Q: The target is the NikR nickel-binding C-terminal domain-containing protein from Bacteroidota.

Target sequence: MEKKLGAILIVVQDRSAVLKLQEILTKYASIIKSRQGINMQDEGYSVITLVVQGDNDTLNALTGKLGRISGLQAKIISLNIKKEEI

Starting minibinder: SNVEILKAYLWPDGIGKYVAMLHAKAPPDTDEEEILEVAREKVIEKYGEEFEIDYNHPYPDAPFQDEDDPNLYYVVIFAKER

In silico complex, binder last:
């Protein structure tokens, strides 16, 4: 069984996206290994960074839902973490 | 209360600011404020030595009912360092 490690960069450009974003992140909270937020108020946007770990289907579902939110951009970088098999 | 907290997580959300993310089970017709009250009690129970509820947060605390399971709620509670 292979698990994926993901790093997700989220840039919130429209405050109207905030509630939907928080709903989705809370739904997937169990796969979040790290979360940090930064307000870039002078530039007019906010940044959220996540480290997530889960199976392919779960990570794809999360990134798909994030991609459907108007008013933010999300990019994912992922790696398959191979373990020595028993 | 017919509201049961299944999971709770707390993450940074700015300087001295935090967001609690909870999963709750409740009947589909449960009043939203009842869900929030139980969620806040859980946040205080679990994290209250270091954190308190941020009643002055610019966004309101909110429950969100799951699209498929009407008994499942995702609850956002804003908190801050004591």
């Amino acid at each position: 069984m292979e698990k994926k490690l993901g790093a997700i960069l989220i840039v919130v450009q429209d405050r109207s996206a905030v509630l939907k974003l928080q709903e989705i992140l809370t739904k997937y909270a169990s796969i979040i290994k790290s979360r940090q937020g930064i307000n870039m108020q002078d530039e007019g946007y906010s940044v959220i960074t996540l480290v997530v770990q889960g199976d392919n289907d779960t990570l794809n579902a999360l990134t798909g839902k994030l991609g459907r939110i108007s008013g933010l951009q999300a990019k994912i970088i992922s790696l398959n973490i191979k373990k020595e098999e028993i | 209360s017919n509201v049961e907290i299944l999971k709770a997580y707390l993450w940074p959300d700015g300087i001295g600011k935090y967001v609690a993310m909870l999963h709750a089970k409740a009947p589909p017709d449960t009043d939203e404020e009842e869900i929030l009250e139980v969620a806040r009690e859980k946040v205080i129970e679990k994290y209250g030595e270091e954190f308190e509820i941020d009643y002055n947060h610019p966004y309101p605390d909110a429950p969100f009912q799951d699209e498929d399971d009407p008994n499942l709620y995702y609850v956002v509670i804003f908190a801050k360092e004591r």

A: All the structures and binding outcomes here are computed predictions, and none has been measured.

Q: In the binder, Tyr9 rests against the target's Ala29, and Phe78 against its Gln22. Does Y9D/F78P push predicted affinity up or down?

A: Down, sharply, and the model cannot place the variant reliably. Both positions lie in strands. Aspartate offers a charge where a ring covered a methyl group, and proline removes a backbone hydrogen-bond donor, so either could be responsible.

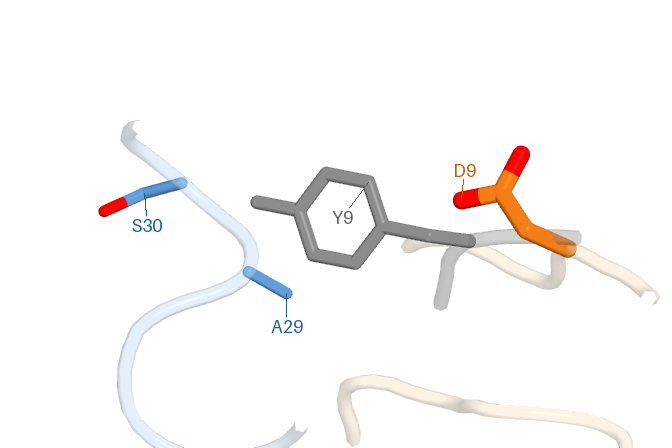
Y9D beside the target's Ala29 and Ser30, with the old side chain gray, the new one orange and target residues blue. Each close-up shows one of several predicted models, with close polar atoms joined by dashes; a bond that most other predictions lack is treated as absent in the text.

Q: The binder's Phe64 lies against Leu19 and Glu23 on a target helix, while its Gln65 has no steady contact. Is F64Y/Q65N expected to improve or spoil binding?

A: To spoil it, with no dependable bound arrangement. The added hydroxyl may sit poorly near the target's leucine, though the shorter side chain at 65 could also matter.

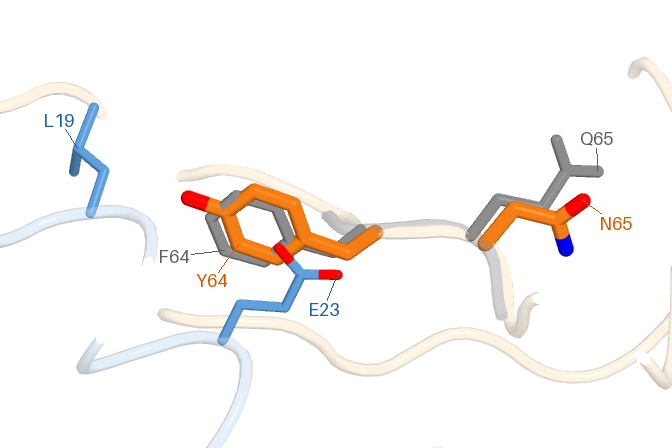
F64Y/Q65N with the target's Leu19 and Glu23.

Q: The binder's Tyr74 covers the target's Thr26 and Lys27, and its Val76 meets the target's Gln22. Up, down or flat: what does Y74M/V76I do to modelled binding?

A: Down, and the docking becomes uncertain. Flexible methionine may be a poor substitute for a flat ring against the helix, or isoleucine may crowd its neighbors.

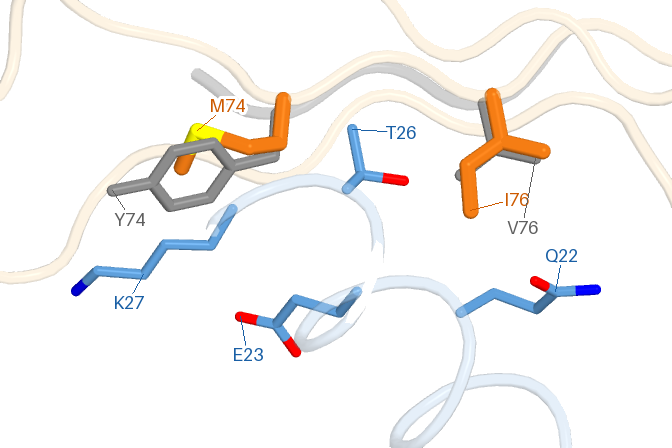
Y74M/V76I with the target's Gln22, Glu23, Thr26 and Lys27.

Q: V19N/F64E changes the binder's Val19, which grazes the target's Gln22 and Arg35, along with Phe64. How does it stack up against the template, still the starting design, in predicted binding?

A: Far behind, with no trustworthy placement. Glutamate would bring a negative charge near the target's Glu23 and cover its Leu19 poorly. Asparagine also suits a strand less well than valine.

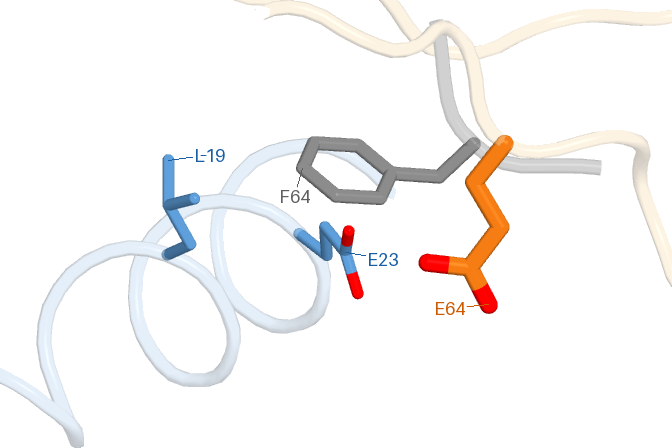
F64E with the target's Leu19 and Glu23.

Q: F64I/Q65N again changes the ring over the target's Leu19 and Glu23, plus the glutamine next to it. Does computed affinity go up or down?

A: Down, and the complex is poorly defined. Isoleucine is hydrophobic but may lack the ring's reach. Q65N was also in the earlier tyrosine variant, so it could explain both losses.

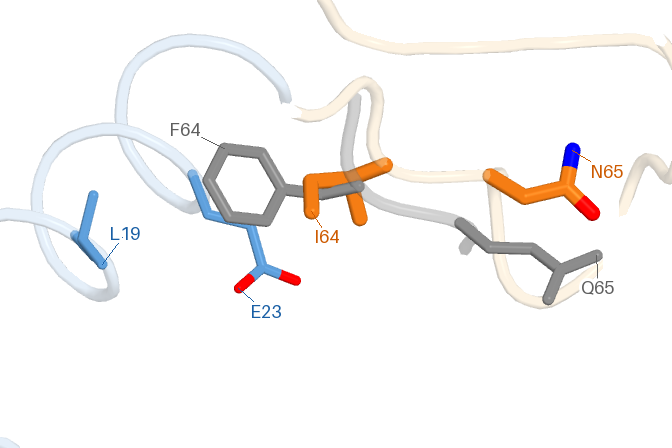
F64I/Q65N with the target's Leu19 and Glu23.

Q: The binder's Leu22 only brushes the target's Thr26, while Tyr74 leans on that threonine and Lys27. Should L22Q/Y74R improve or spoil predicted binding?

A: It spoils it badly, leaving the binder's position in doubt. Arginine could be repelled by the target's Lys27, and a polar residue at 22 might unsettle the binder's own fold.

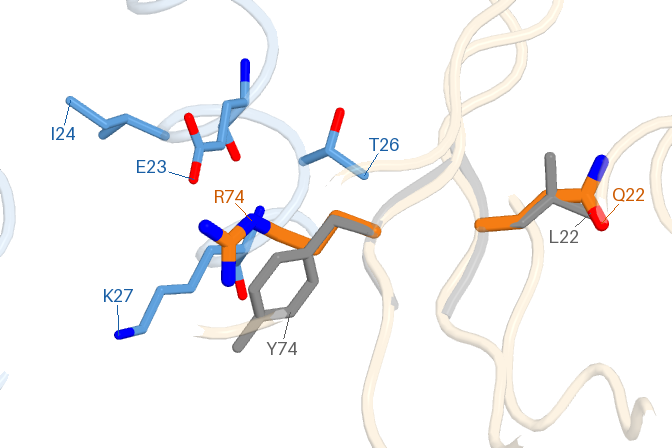
L22Q/Y74R laid onto the template's pose, with the target's Glu23, Ile24, Thr26 and Lys27.

Q: F64Y/Y74L alters the binder's rings over the target's Leu19 and Glu23 and over its Thr26 and Lys27. Is predicted binding up, down or flat?

A: Down, without a convincing docked structure. Leucine keeps a nonpolar surface at 74 but loses the flat face. With F64Y alongside, the cost cannot be divided.

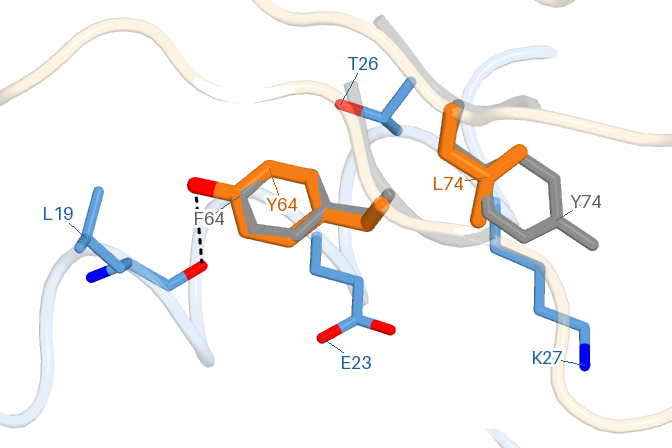
F64Y/Y74L with the target's Leu19, Glu23, Thr26 and Lys27.

Q: The binder's Trp11 contacts the target's Ile32, Ser34 and Arg35, and its Met21 contacts Leu25, Thr26 and Ala29. How does W11F/M21Y compare with the template in modelled binding?

A: Ahead, and it becomes the template. Phe11 keeps the target's Ile32 and Arg35. Tyr21 keeps methionine's contacts, reaches the target's Gln22, and hydrogen-bonds to both Gln22 and Arg35. That arginine also gains a hydrogen bond from the backbone of the binder's Pro12 and firmer contact with its Val19. Tyrosine plausibly helps by bridging the target's helix and strand, perhaps in room left by the smaller ring at 11.

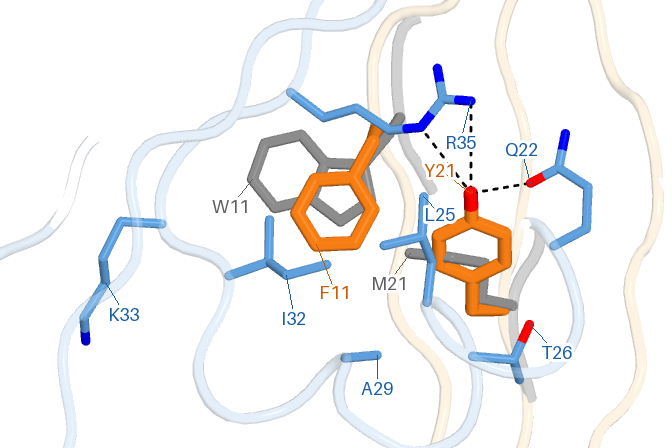
W11F/M21Y with the target's Gln22, Leu25, Thr26, Ala29, Ile32 and Arg35.

Q: The binder's loop residue Tyr59 hydrogen-bonds to the target's Arg15 and lies against it and Val18. Tyr74 still covers the target's Thr26 and Lys27. Does Y59F/Y74H move expected affinity up or down?

A: Down. Phe59 loses the hydrogen bond, keeps the other contacts and adds the target's Leu19. His74 touches the same residues as before. The missing hydroxyl or the smaller, more polar ring at 74 could account for it.

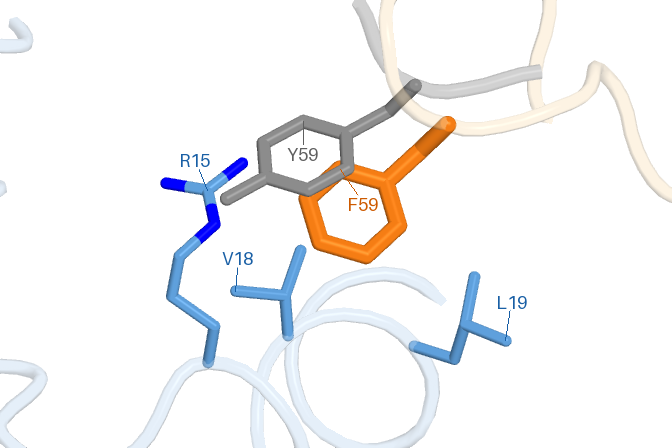
Y59F with the target's Arg15, Val18 and Leu19.

Q: The binder's Val3, in a loop, has no lasting target contact, and its Tyr9 now spans the target's Ala29 and Ser30. Is V3I/Y9D predicted to improve or spoil binding?

A: To spoil it severely, and no reliable complex emerges. V3I is a mild change off the interface, so suspicion falls on Y9D, which appears in a large loss again.

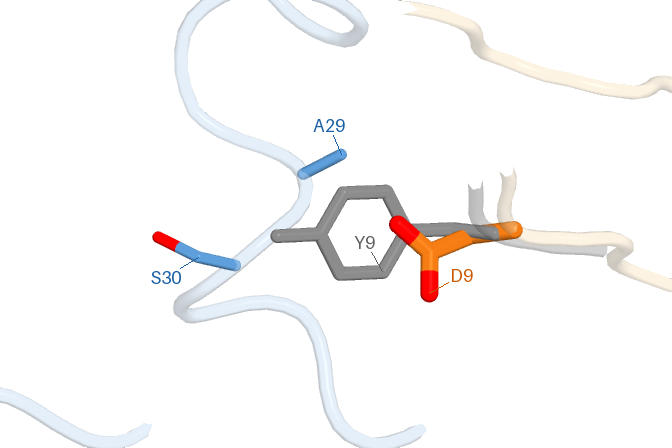
Y9D with the target's Ala29 and Ser30.

Q: The binder's Gly14 skims the target's Gly37, and its Pro63 makes no consistent contact. Up, down or flat for computed binding with G14N/P63A?

A: Up, and both mutations join the template. Asn14 lightly touches the target's Gly37, Ile38 and Asn39, while Ala63 stays out of contact. Such faint contacts do not explain the gain well. An effect on the binder's strands is possible, since glycine and proline both tend to disfavor them.

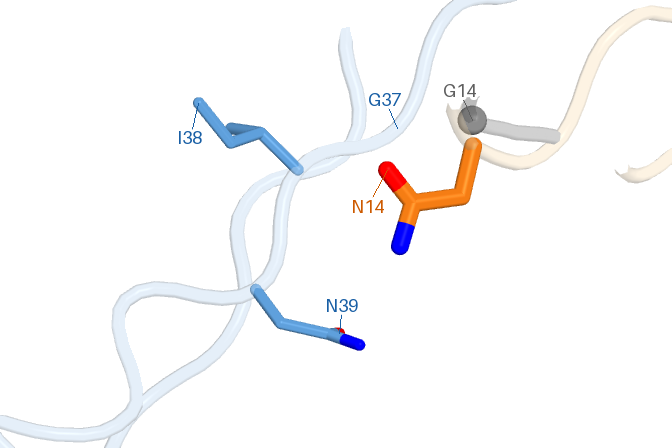
G14N with the target's Gly37, Ile38 and Asn39.

Q: Y9T/F64Y changes the binder's rings facing the target's Ala29 and Ser30 and its Leu19 and Glu23. Where does predicted binding stand against the template?

A: Far behind, with the binding mode unresolved. Threonine suits a strand but is probably too short to cover the same patch. Earlier F64Y variants lost less, which hints that position 9 adds to the damage.

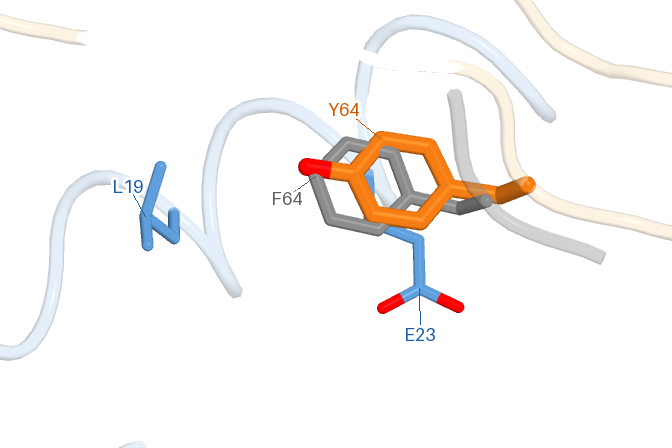
F64Y with the target's Leu19 and Glu23.

Q: The binder's Asp13 forms a salt bridge with the target's Arg35 and a backbone hydrogen bond with its Gly37. Tyr21 links the target's Gln22 and Arg35 and covers Leu25, Thr26 and Ala29. Does D13W/Y21T send modelled affinity up or down?

A: Steeply down, and the model finds no settled fit. Tryptophan cannot form the salt bridge, and threonine is likely too small to span helix and strand, so Arg35 could lose both partners.

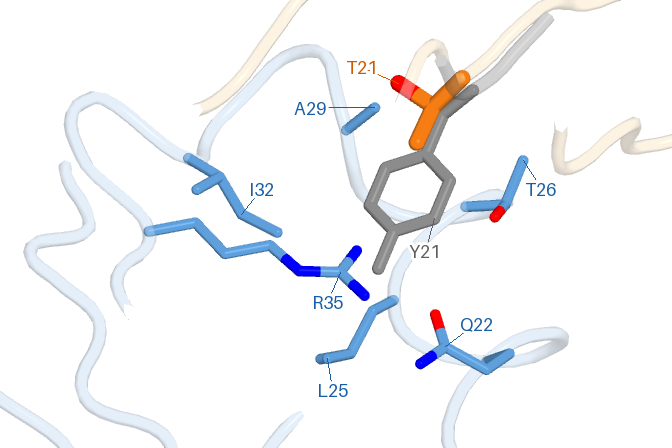
Y21T with the target's Gln22, Leu25, Thr26, Ala29, Ile32 and Arg35.

Q: D13E/F78Y changes that same aspartate and the binder's Phe78, now only just in reach of the target's Gln22. Is it expected to improve or spoil binding?

A: To improve it greatly, making this the template. Tyr78 hydrogen-bonds to the target's Gln22. Glu13 keeps the backbone bond to the target's Gly37 but loses the salt bridge, and the binder's Tyr59 loses its hydrogen bond to Arg15. The new hydroxyl is a plausible source of the gain, though it is not tested alone. Neither lost interaction seems essential.

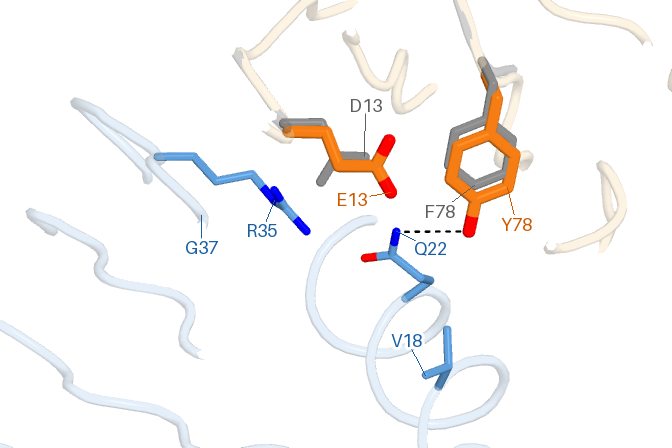
D13E/F78Y with the target's Val18, Gln22, Arg35 and Gly37.

Q: Y21H/P58E replaces the binder's tyrosine between the target's Gln22 and Arg35, and a loop proline that grazes the target's Arg15. Is predicted binding up, down or flat?

A: Far down. His21 still contacts the target's Leu25, Thr26 and Ala29 and hydrogen-bonds to Thr26 and Arg35, but it loses Gln22. Arg35 also loses its bond to the binder's Pro12 and its packing with Val19. Glu58 remains marginal. Histidine seems too short to hold this network together, though losing proline may also loosen the loop.

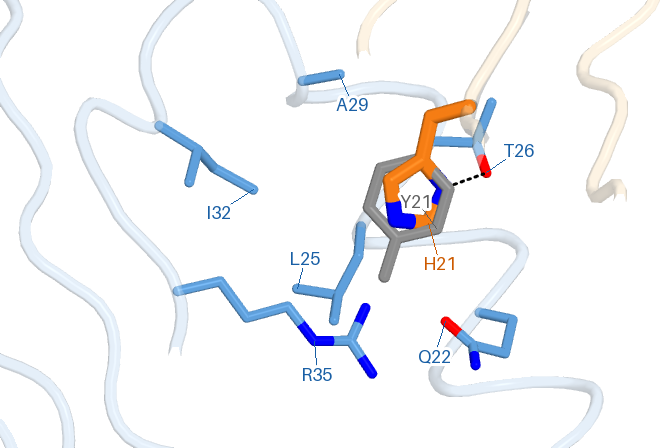
Y21H with the target's Gln22, Leu25, Thr26, Ala29, Ile32 and Arg35.

Q: The binder's Tyr9 lies over the target's Ala29 and Ser30, and its Val76 against Gln22. How does Y9N/V76S stack up against the template in computed binding?

A: Far behind. Asn9 only brushes the target's Ala29, and Ser76 hardly reaches its Gln22 and Thr26. Both smaller, polar side chains probably leave gaps. Since asparagine is neutral, the trouble at 9 may be lost coverage more than charge.

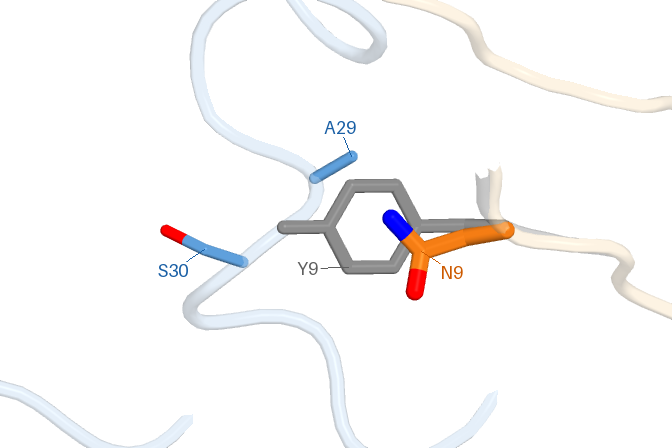
Y9N with the target's Ala29 and Ser30.

Q: The binder's Phe11 sits against the target's Ile32 and Arg35, and its Val19 against that arginine too. Does F11H/V19M push predicted affinity up or down?

A: A long way down, with no credible placement. Histidine is a more polar partner for isoleucine, and the longer methionine may crowd the arginine.

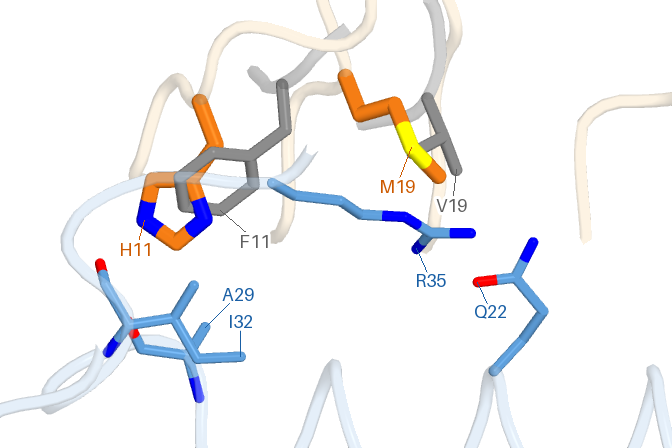
F11H/V19M with the target's Gln22, Ala29, Ile32 and Arg35.

Q: Which design comes out best?

A: The one carrying W11F/D13E/G14N/M21Y/P63A/F78Y. It is predicted to bind far better than the start, with a confidently modelled interface.

Final sequence: SNVEILKAYLFPENIGKYVAYLHAKAPPDTDEEEILEVAREKVIEKYGEEFEIDYNHPYPDAAFQDEDDPNLYYVVIYAKER

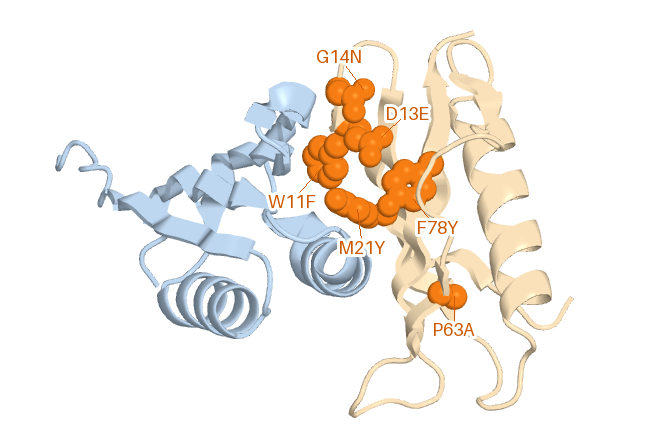
The final complex, with the target pale blue, the binder pale orange and side chains that differ from the start as orange spheres.

Q: What does this target want from a binder?

A: The predictions favor a sheet that lays broad side chains against the target's helix and reaches its neighboring strand. Mutations came in pairs, so each preference is an inference.

Tyrosines at binder positions 21 and 78 offer hydroxyls to the target's Gln22, with Tyr21 also holding Arg35. Along the helix, the models favor Tyr9 over the target's Ala29 and Ser30, Phe64 over Leu19 and Glu23, Tyr74 over Thr26 and Lys27, Tyr59 by Arg15 and Val18, and compact Val76 by Gln22. Around the target's Ile32 and Arg35, they favor the binder's nonpolar Phe11 and Val19, with the backbones of Pro12 and Glu13 bonding to the target's Arg35 and Gly37.

The best model also has the binder's His23 hydrogen-bonding to the backbone of the target's Thr26, and its Glu67 in a salt bridge with the target's Lys65, though neither position is varied.

The predictions argue against small polar residues at binder positions 9, 21 and 76, proline at 78, and charges facing like charges from 64 or 74. An added hydroxyl is no general remedy: it accompanies a predicted gain at 78, where it finds a partner, but every variant with one at 64 falls behind.